# Design review: a nanobody against an Adhaeribacter response regulator

The target was a response regulator from Adhaeribacter, possibly a single domain of the full protein. The binding site was a largely helical surface where acidic side chains lay beside a hydrophobic patch.

Target sequence: MPMIPQVFIIDDDEMSCYLTRFMLKLQQAASDIVTYFDAEEALKAIETGLEQGNLPNLILLDLNMPHLDGWEFLDALAPLEEKLTNKLKIFILTSSVDPYDEERSRAYSLVSGFLPKPLSAETANLFKQQFGVNNNE

Starting nanobody: EVQLVESGGGLVQPGGSLRLSCAASGYTSDIIYIGWYRQAPGKGREFVAAIYSSGRIYYADSVKGRFTISRDNSKNTVYLQMNSLRAEDTAVYYCAAFAGGRFSGYYWGQGTQVTVSS

In silico complex, binder last:
């Protein structure tokens, strides 16, 4: 069964991270799941991964975080946009019900979707279908 | 907060060179990146080049190989060396910084005009 080689979860809430990781594992969707409770550390990891050719295939990004929130994380990626296009996709995964948040997300070319928490089995399977690769690849 | 002041714009012939400078002052410790955007008449702002606090440098594909961004030892002044200039490089060039922390957000200079004309 194809699995997503690497997923980043960027979310400061430990329970949200646990539930998201659990769903990805339950659906056998991802081979490697890396959790960042601090978006600035995730930014550093993307900088390093871009230089080394080792980027996540999928990022699940929460909006409400201390220090560097989800919008600020996306803004910090702006200079990297051309380098990241076609190499990774970002889905916002958030508790926000504000329709302006979904509209705002459309201004970010790296953002492929806006999803409510918790991550559903159906969505995890769609990610697997869209981003999964054979184990030999 | 952060203040940015650009200089070095002007009129130059195609194939020529210009060097832009951007001096950052104020609360600069939280800058995540600093660099350059440009805006041609009737178009939106376009990324040109940036230096991250890590020291990593990124260029837009349209300027890679022709433009070089650098930073002085204080890390408060950023330069854009623009070589092999073309008519499509004509724009107002803005120094820009993105900061985290207490003064999080974008900070922009006043802009400096670069015109490439035969």
């Amino acid at each position: 069964m194809p699995m997503i080689p690497q997923v980043f979860i960027i979310d400061d809430d430990e329970m949200s991270c646990y539930l998201t990781r659990f769903m990805l594992k339950l659906q056998q969707a991802a081979s490697d799941i890396v959790t960042y409770f601090d978006a600035e550390e995730a930014l550093k990891a993307i900088e390093t991964g871009l230089e080394q050719g080792n980027l996540p295939n999928l990022i699940l990004l929460d909006l409400n975080m201390p220090h560097l929130d989800g919008w600020e994380f996306l803004d910090a990626l702006a200079p990297l946009e051309e380098k990241l296009t076609n190499k990774l996709k970002i889905f916002i995964l958030t508790s926000s019900v504000d329709p302006y948040d979904e509209e705002r997300s459309r201004a970010y070319s790296l953002v492929s979707g806006f999803l409510p928490k918790p991550l559903s089995a159906e969505t995890a399977n769609l990610f697997k279908q869209q981003f999964g690769v054979n184990n030999n690849e | 907060e952060v203040q940015l002041v650009e200089s070095g714009g002007g009129l130059v012939q195609p194939g020529g060179s210009l060097r832009l400078s951007c001096a950052a002052s104020g609360y600069t410790s939280d800058i995540i990146y600093i660099g350059w955007y440009r805006q041609a008449p009737g178009k939106g702002r376009e990324f040109v080049a940036a230096i991250y606090s890590s020291g990593r440098i990124y260029y837009a594909d349209s300027v890679k190989g022709r433009f070089t961004i650098s930073r002085d030892n204080s890390k408060n002044t950023v330069y854009l060396q623009m070589n092999s200039l073309r008519a499509e490089d004509t724009a107002v060039y803005y120094c820009a910084a993105f900061a985290g922390g207490r003064f999080s957000g974008y900070y922009w200079g006043q802009g400096t005009q670069v015109t490439v004309s035969s």

The site comprised the target's helical residues L43, E47, L50, E51, E72, D75 to L80 and K83, with H67 and L68 in a loop. Numbering is sequential along each chain and follows no antibody scheme. Binding was never measured, and every structure and outcome here came from computational prediction.

## The tyrosines and their neighbors

The first candidate changed the binder's Y to K at position 52 and Y to R at position 106. In CDR2, Y52 had rested against target E47, P79 and L80 and hydrogen-bonded to the A76 backbone, while Y106 in CDR3 had touched target D75 and bonded to its backbone. The pair was predicted to impair binding severely. No reliable pose emerged, possibly because lysine covered the hydrophobic patch poorly.

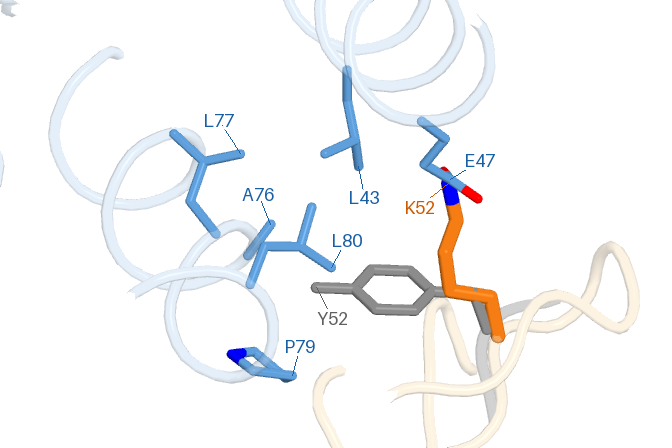
Y to K at position 52, overlaid on the earlier pose, with the old side chain gray, the new one orange and target residues including E47, P79 and L80 blue. In every panel, a dashed line is a polar contact in that particular model; the text goes by what most predictions agree on, which may be fewer bonds.

The next candidate combined Y to S at position 52, R to L at position 56, Y to F at position 58 and Y to M at position 106. In CDR2, R56 had formed salt bridges with target E47 and E51, and Y58 had leaned on target L50 and L80. The calculation strongly disfavored the set and could not place the binder with confidence. Serine may have left a gap, but no single change could be blamed.

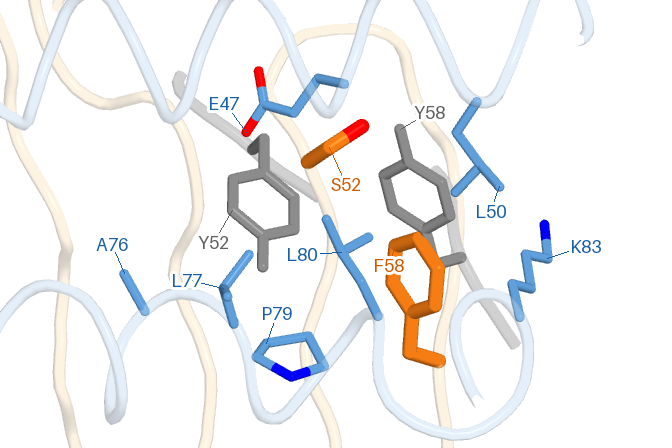
Y to F at position 58 and Y to S at position 52, near target E47, L50, P79 and L80.

Another paired Y to R at position 59 with G to A at position 101. The backbone of Y59 in CDR2 had hydrogen-bonded to target K83, and G101 in CDR3 had only grazed target H67. The modelled interface deteriorated. A101 gained a backbone hydrogen bond to H67, but R59 kept no stable contact, a loss that may have outweighed the gain.

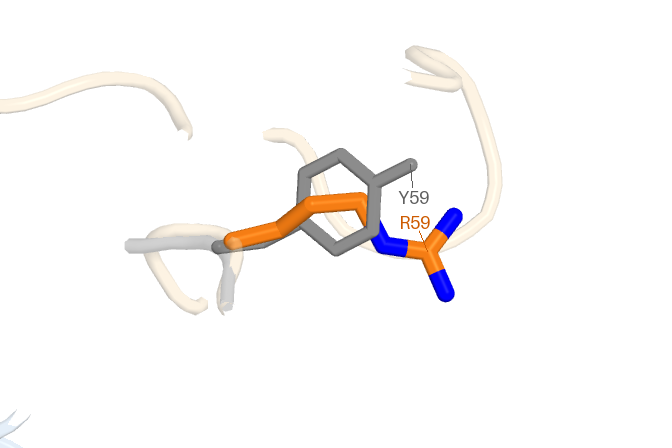
Y to R at position 59, with no target residue near enough to draw.

Y to E at position 52 and Y to E at position 58 replaced the rings covering target L50, P79 and L80. This was expected to hurt badly, and the binder's placement became uncertain. Carboxylates probably suited neither the hydrophobic patch nor the target's nearby E47 and E51.

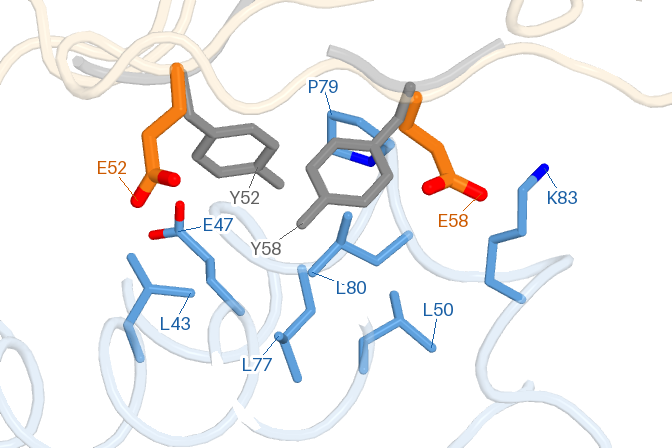
Y to E at positions 52 and 58, overlaid on the earlier pose beside target E47, L50, P79 and L80.

Y to R at position 33 came with Y to R at position 52. Y33 in CDR1 had lain against target A76 and P79, sharing the proline with Y52. Predicted binding fell sharply, leaving no dependable pose. Aromatic faces pack well against proline, and flexible, charged arginines were probably poor substitutes.

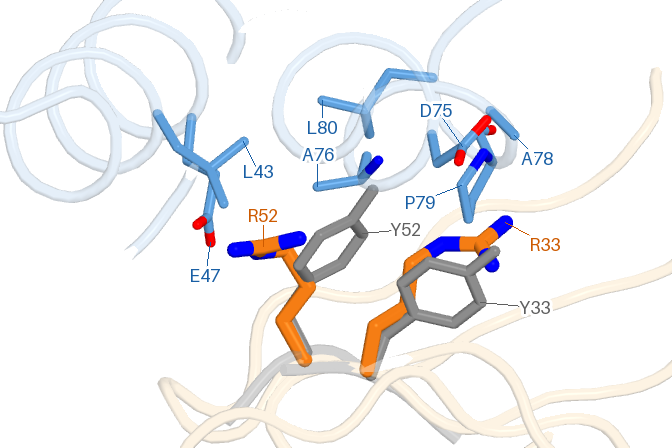
Y to R at positions 33 and 52, overlaid on the earlier pose near target E47, A76 and P79.

In CDR3, S to Y at position 104 and Y to K at position 106 replaced residues that had hydrogen-bonded to target E72 and D75, respectively. The candidate was heavily disfavored by the calculation. Its pose was too uncertain to interpret, though a positive charge near these acids evidently did not make up for what was disturbed.

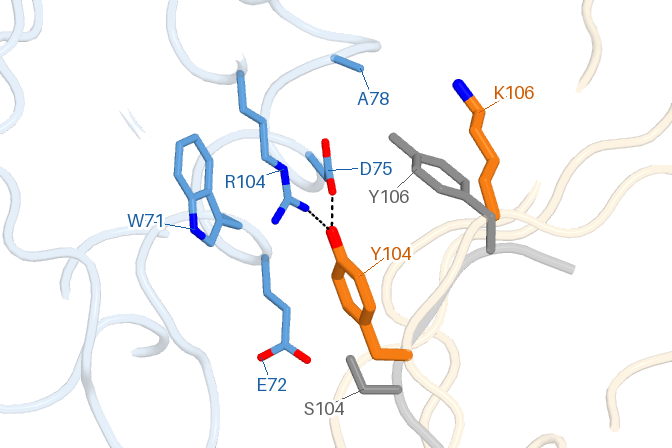
S to Y at position 104 and Y to K at position 106, near target W71, E72, D75 and R104.

Y to R at position 33 was then paired with Y to F at position 106, altering the rings that met target A76, P79 and D75. The modelled interface deteriorated greatly and had no settled geometry. Arginine beside P79 was a plausible cause, although the lost hydroxyl at position 106 could also have contributed.

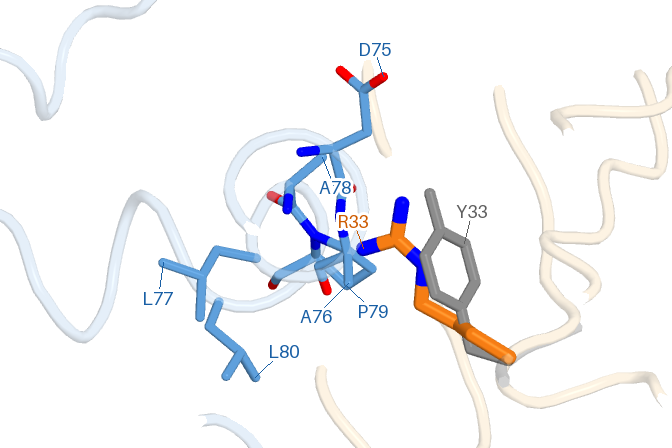
Y to R at position 33, overlaid on the earlier pose by target D75, A76 and P79.

Y to V at position 52 and R to K at position 56 both altered residues in contact with target E47. The pair was predicted to impair binding greatly, and no trustworthy complex resulted. Lysine preserved the charge, so suspicion fell more on the short valine, although position 52 was never changed alone.

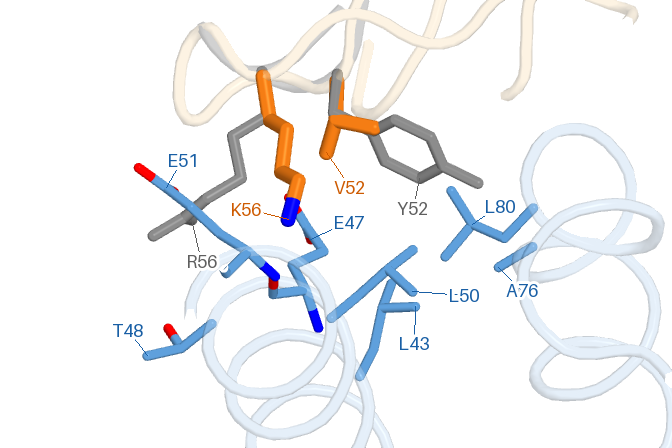
Y to V at position 52 and R to K at position 56, overlaid on the earlier pose near target E47, E51 and L80.

## The surface around target L68 and A76

F to I at position 98 replaced a CDR3 ring that had stretched along target E72, D75 and A76. This change alone was expected to hurt severely. The pose became unreliable, perhaps because a short side chain branching near the backbone could not follow the helix surface.

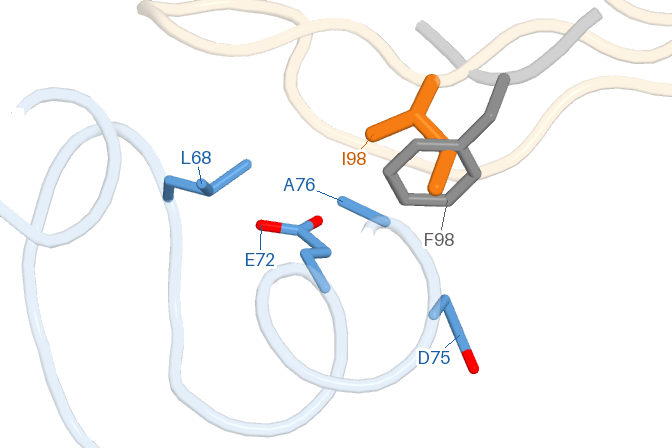
F to I at position 98, beside target L68, E72, D75 and A76.

I to W at position 32 enlarged a CDR1 residue that had only brushed target L43, L68 and A76. The calculation strongly disfavored it and found no convincing pose. The light contact probably did not mean there was room for an indole.

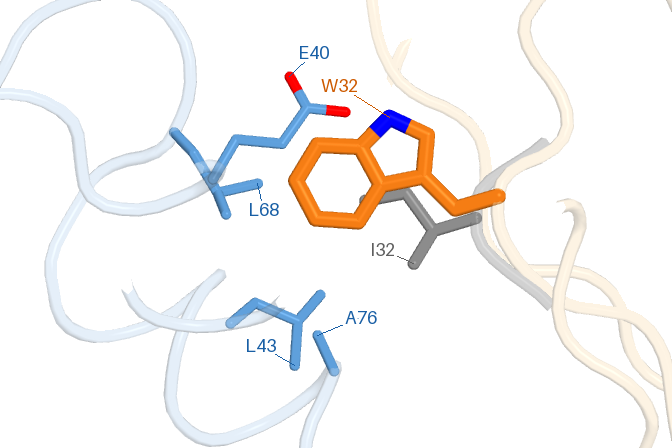
I to W at position 32, overlaid on the earlier pose near target E40, L43, L68 and A76.

## CDR2 and the helix bearing target E47

Y to F at position 58, now on its own, removed the hydroxyl from the ring lying on target L50 and L80. It was predicted to improve binding greatly, and this candidate replaced the start as the best design so far. F58 kept those contacts and added target E47 and K83, while binder R56 gained packing against E51. Without a hydroxyl to accommodate, the ring probably settled more closely onto the leucines.

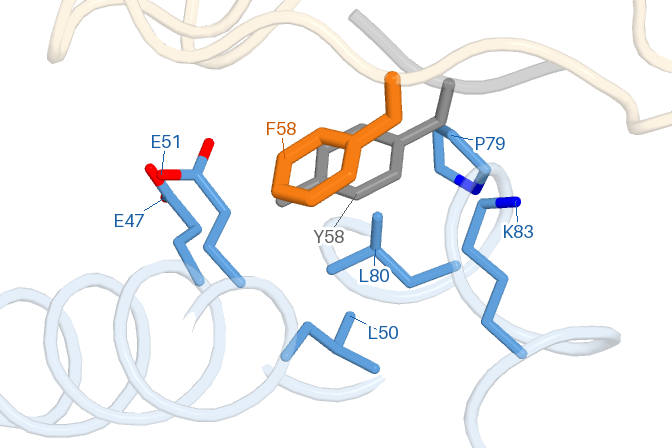
Y to F at position 58, among target E47, L50, L80 and K83.

With F58 carried forward, S to L at position 54 replaced a serine that had hydrogen-bonded to target E47. The modelled interface deteriorated sharply, and the binder had no clear placement. Leucine's side chain could not donate that bond and may have crowded the carboxylate.

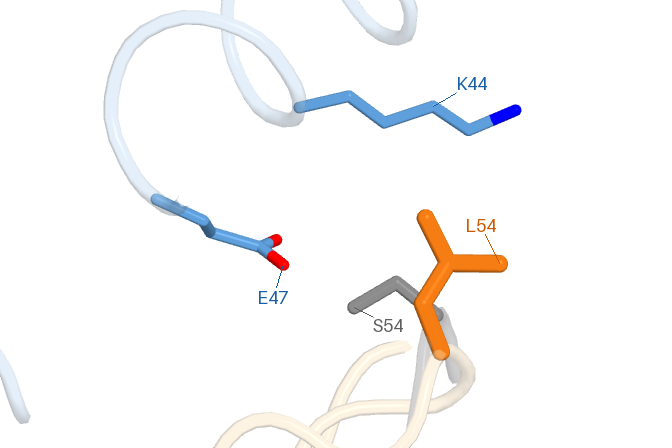
S to L at position 54, near target K44 and E47.

I to V at position 57 trimmed a residue at the very edge of contact with target E51. The change was expected to hurt. V57 made no lasting contact, but so small a difference did not explain the result.

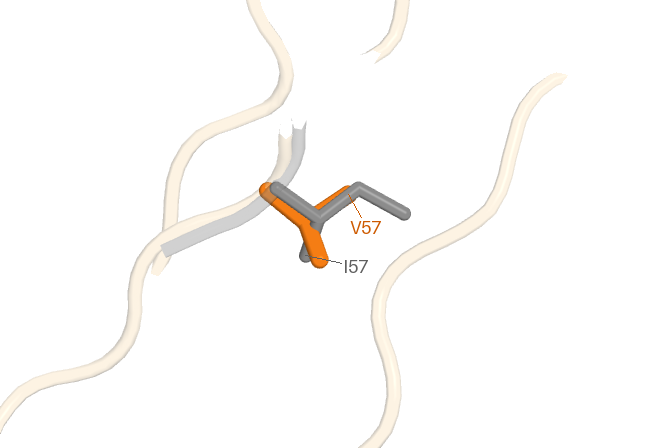
I to V at position 57, with no target residue within drawing range.

S to T at position 54 kept a hydroxyl where serine had bonded to target E47 and added a methyl group. It was strongly disfavored by the calculation, which gave no reliable pose. Together with the leucine result, this suggested that small size mattered here and that a hydroxyl was not sufficient.

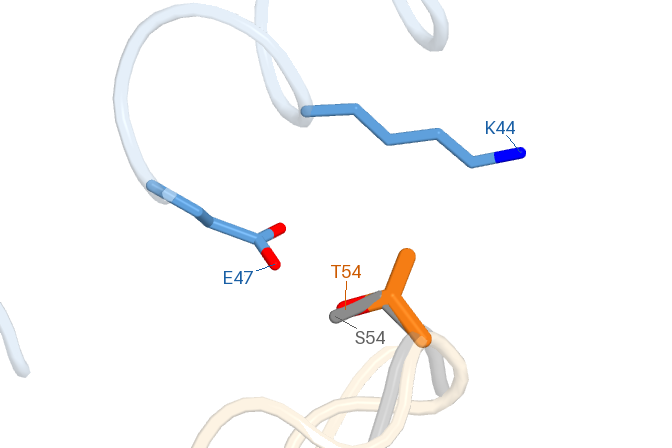
S to T at position 54, overlaid on the earlier pose beside target K44 and E47.

## CDR3 and target E72 and D75

F to Y at position 98 added a hydroxyl to the ring along target E72, D75 and A76. Predicted binding was essentially unchanged, and F98 stayed. Y98 hydrogen-bonded to D75 but no longer packed against A76, which may have been an even trade.

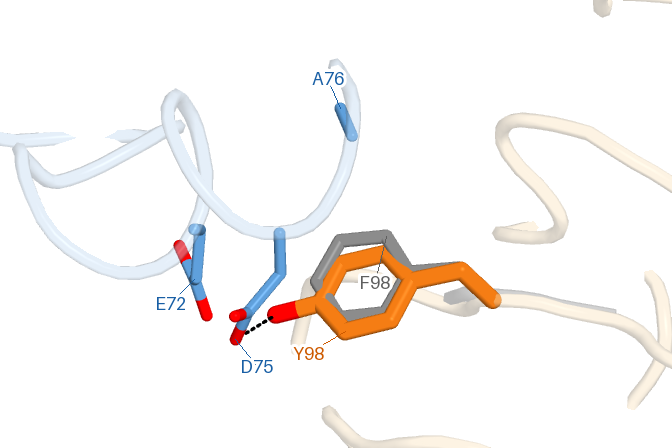
F to Y at position 98, with target E72, D75 and A76.

S to Y at position 104, this time alone, replaced the binder serine that had hydrogen-bonded to target E72. It was predicted to impair binding severely. Yet the tyrosine lay against target E72 and D75 and bonded to D75 and the target's R104, while the backbone of binder G101 gained a bond to E72. These added contacts did not account for the outcome, though the larger residue may have strained the loop.

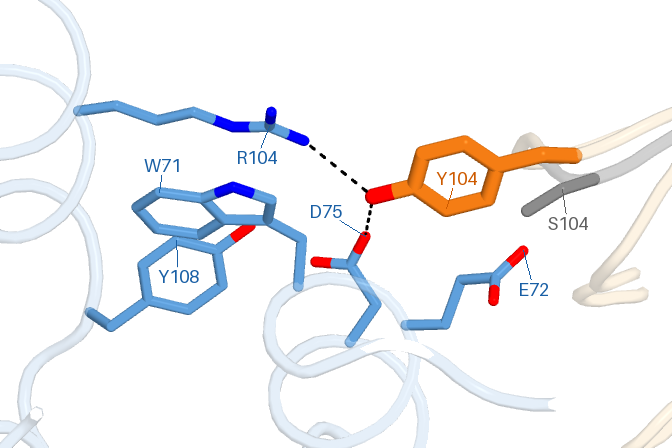
S to Y at binder position 104, near target W71, E72, D75, R104 and Y108.

## The patch at target P79 and its flanks

Y to W at position 33 was combined with Y to Q at position 59. Y33 had covered target A76 and P79, and Y59 had bonded to target K83 through its backbone. The modelled interface improved, and both changes joined F58 in the best design so far. W33 kept the packing and added a hydrogen bond to the A76 backbone, while Q59 preserved the bond to K83. The indole's broad face and NH group offered a likely explanation, but neither change was tested alone.

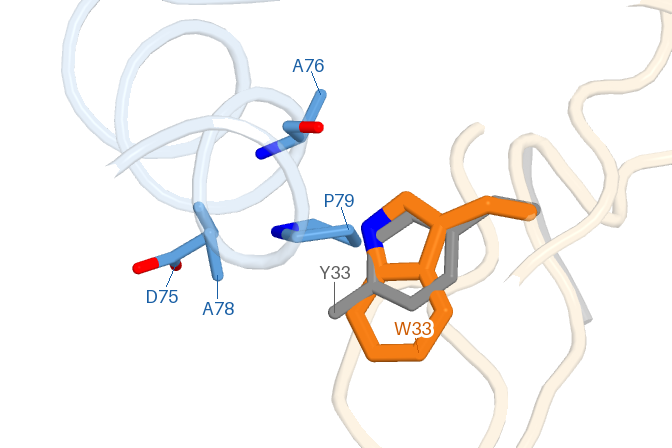
Y to W at position 33, beside target D75, A76, A78 and P79.

That design then received R to S at position 56, I to T at position 57, F to M at position 98 and Y to T at position 106. R56 had touched target E47, hydrogen-bonded to T48 and formed a salt bridge with E51, whereas I57 had no stable partner. F98 had lain along target E72, D75 and A76, and Y106 had bonded to D75. The combination was favored by the calculation and was kept. S56 hydrogen-bonded to E47, M98 retained the ring's packing partners, and neither threonine held a steady contact. Flexible methionine may have followed the helix where isoleucine could not, but the gain could not be assigned to any one change.

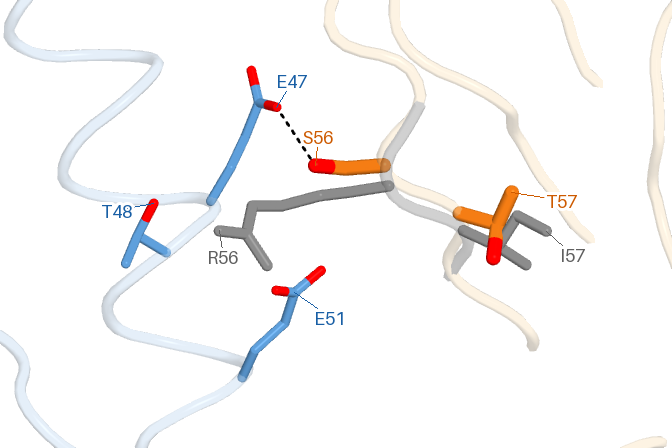
R to S at position 56 and I to T at position 57, near target E47, T48 and E51.

## The interface as a whole

The last candidate was the best overall, with a confidently modelled interface and far better predicted binding than the start. It carried W33, S56, T57, F58, Q59, M98 and T106.

Final nanobody: EVQLVESGGGLVQPGGSLRLSCAASGYTSDIIWIGWYRQAPGKGREFVAAIYSSGSTFQADSVKGRFTISRDNSKNTVYLQMNSLRAEDTAVYYCAAMAGGRFSGTYWGQGTQVTVSS

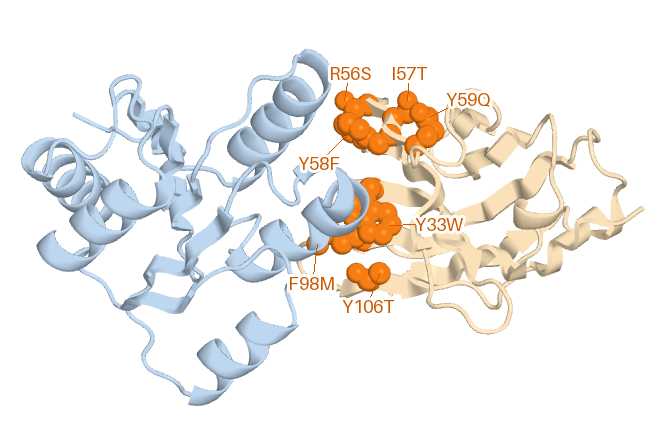
The final complex, with the target pale blue, the binder pale orange and side chains that differ from the start as orange spheres.

The predictions favored an aromatic core on the binder: W33 and Y52 against target P79, both bonding to the adjacent backbone, and F58 on target L50 and L80. Removing the hydroxyl at position 58 was the only gain traced to a single change. Binder F47 and A50 also met P79, and binder D61 formed a salt bridge with target K83, but these were never varied.

Around that core, the favored design used small hydrogen-bond donors, with S54 and S56 at target E47 and S104 at target E72. Binder position 98 accepted phenylalanine, tyrosine or, alongside other changes, methionine. Position 59 kept its backbone bond to K83 as tyrosine or glutamine. The binder's R56 salt bridge and Y106 contacts were dispensable in the final combination.

The calculation disfavored every candidate that replaced Y52 or put a charge in place of an interface tyrosine, although all of those carried several changes. It also disfavored tryptophan at position 32, isoleucine at position 98 and the larger residues tried at positions 54 and 104. Despite the site's acidity, the predictions favored aromatic cover for its hydrophobic patch and small, neutral polar side chains beside its glutamates.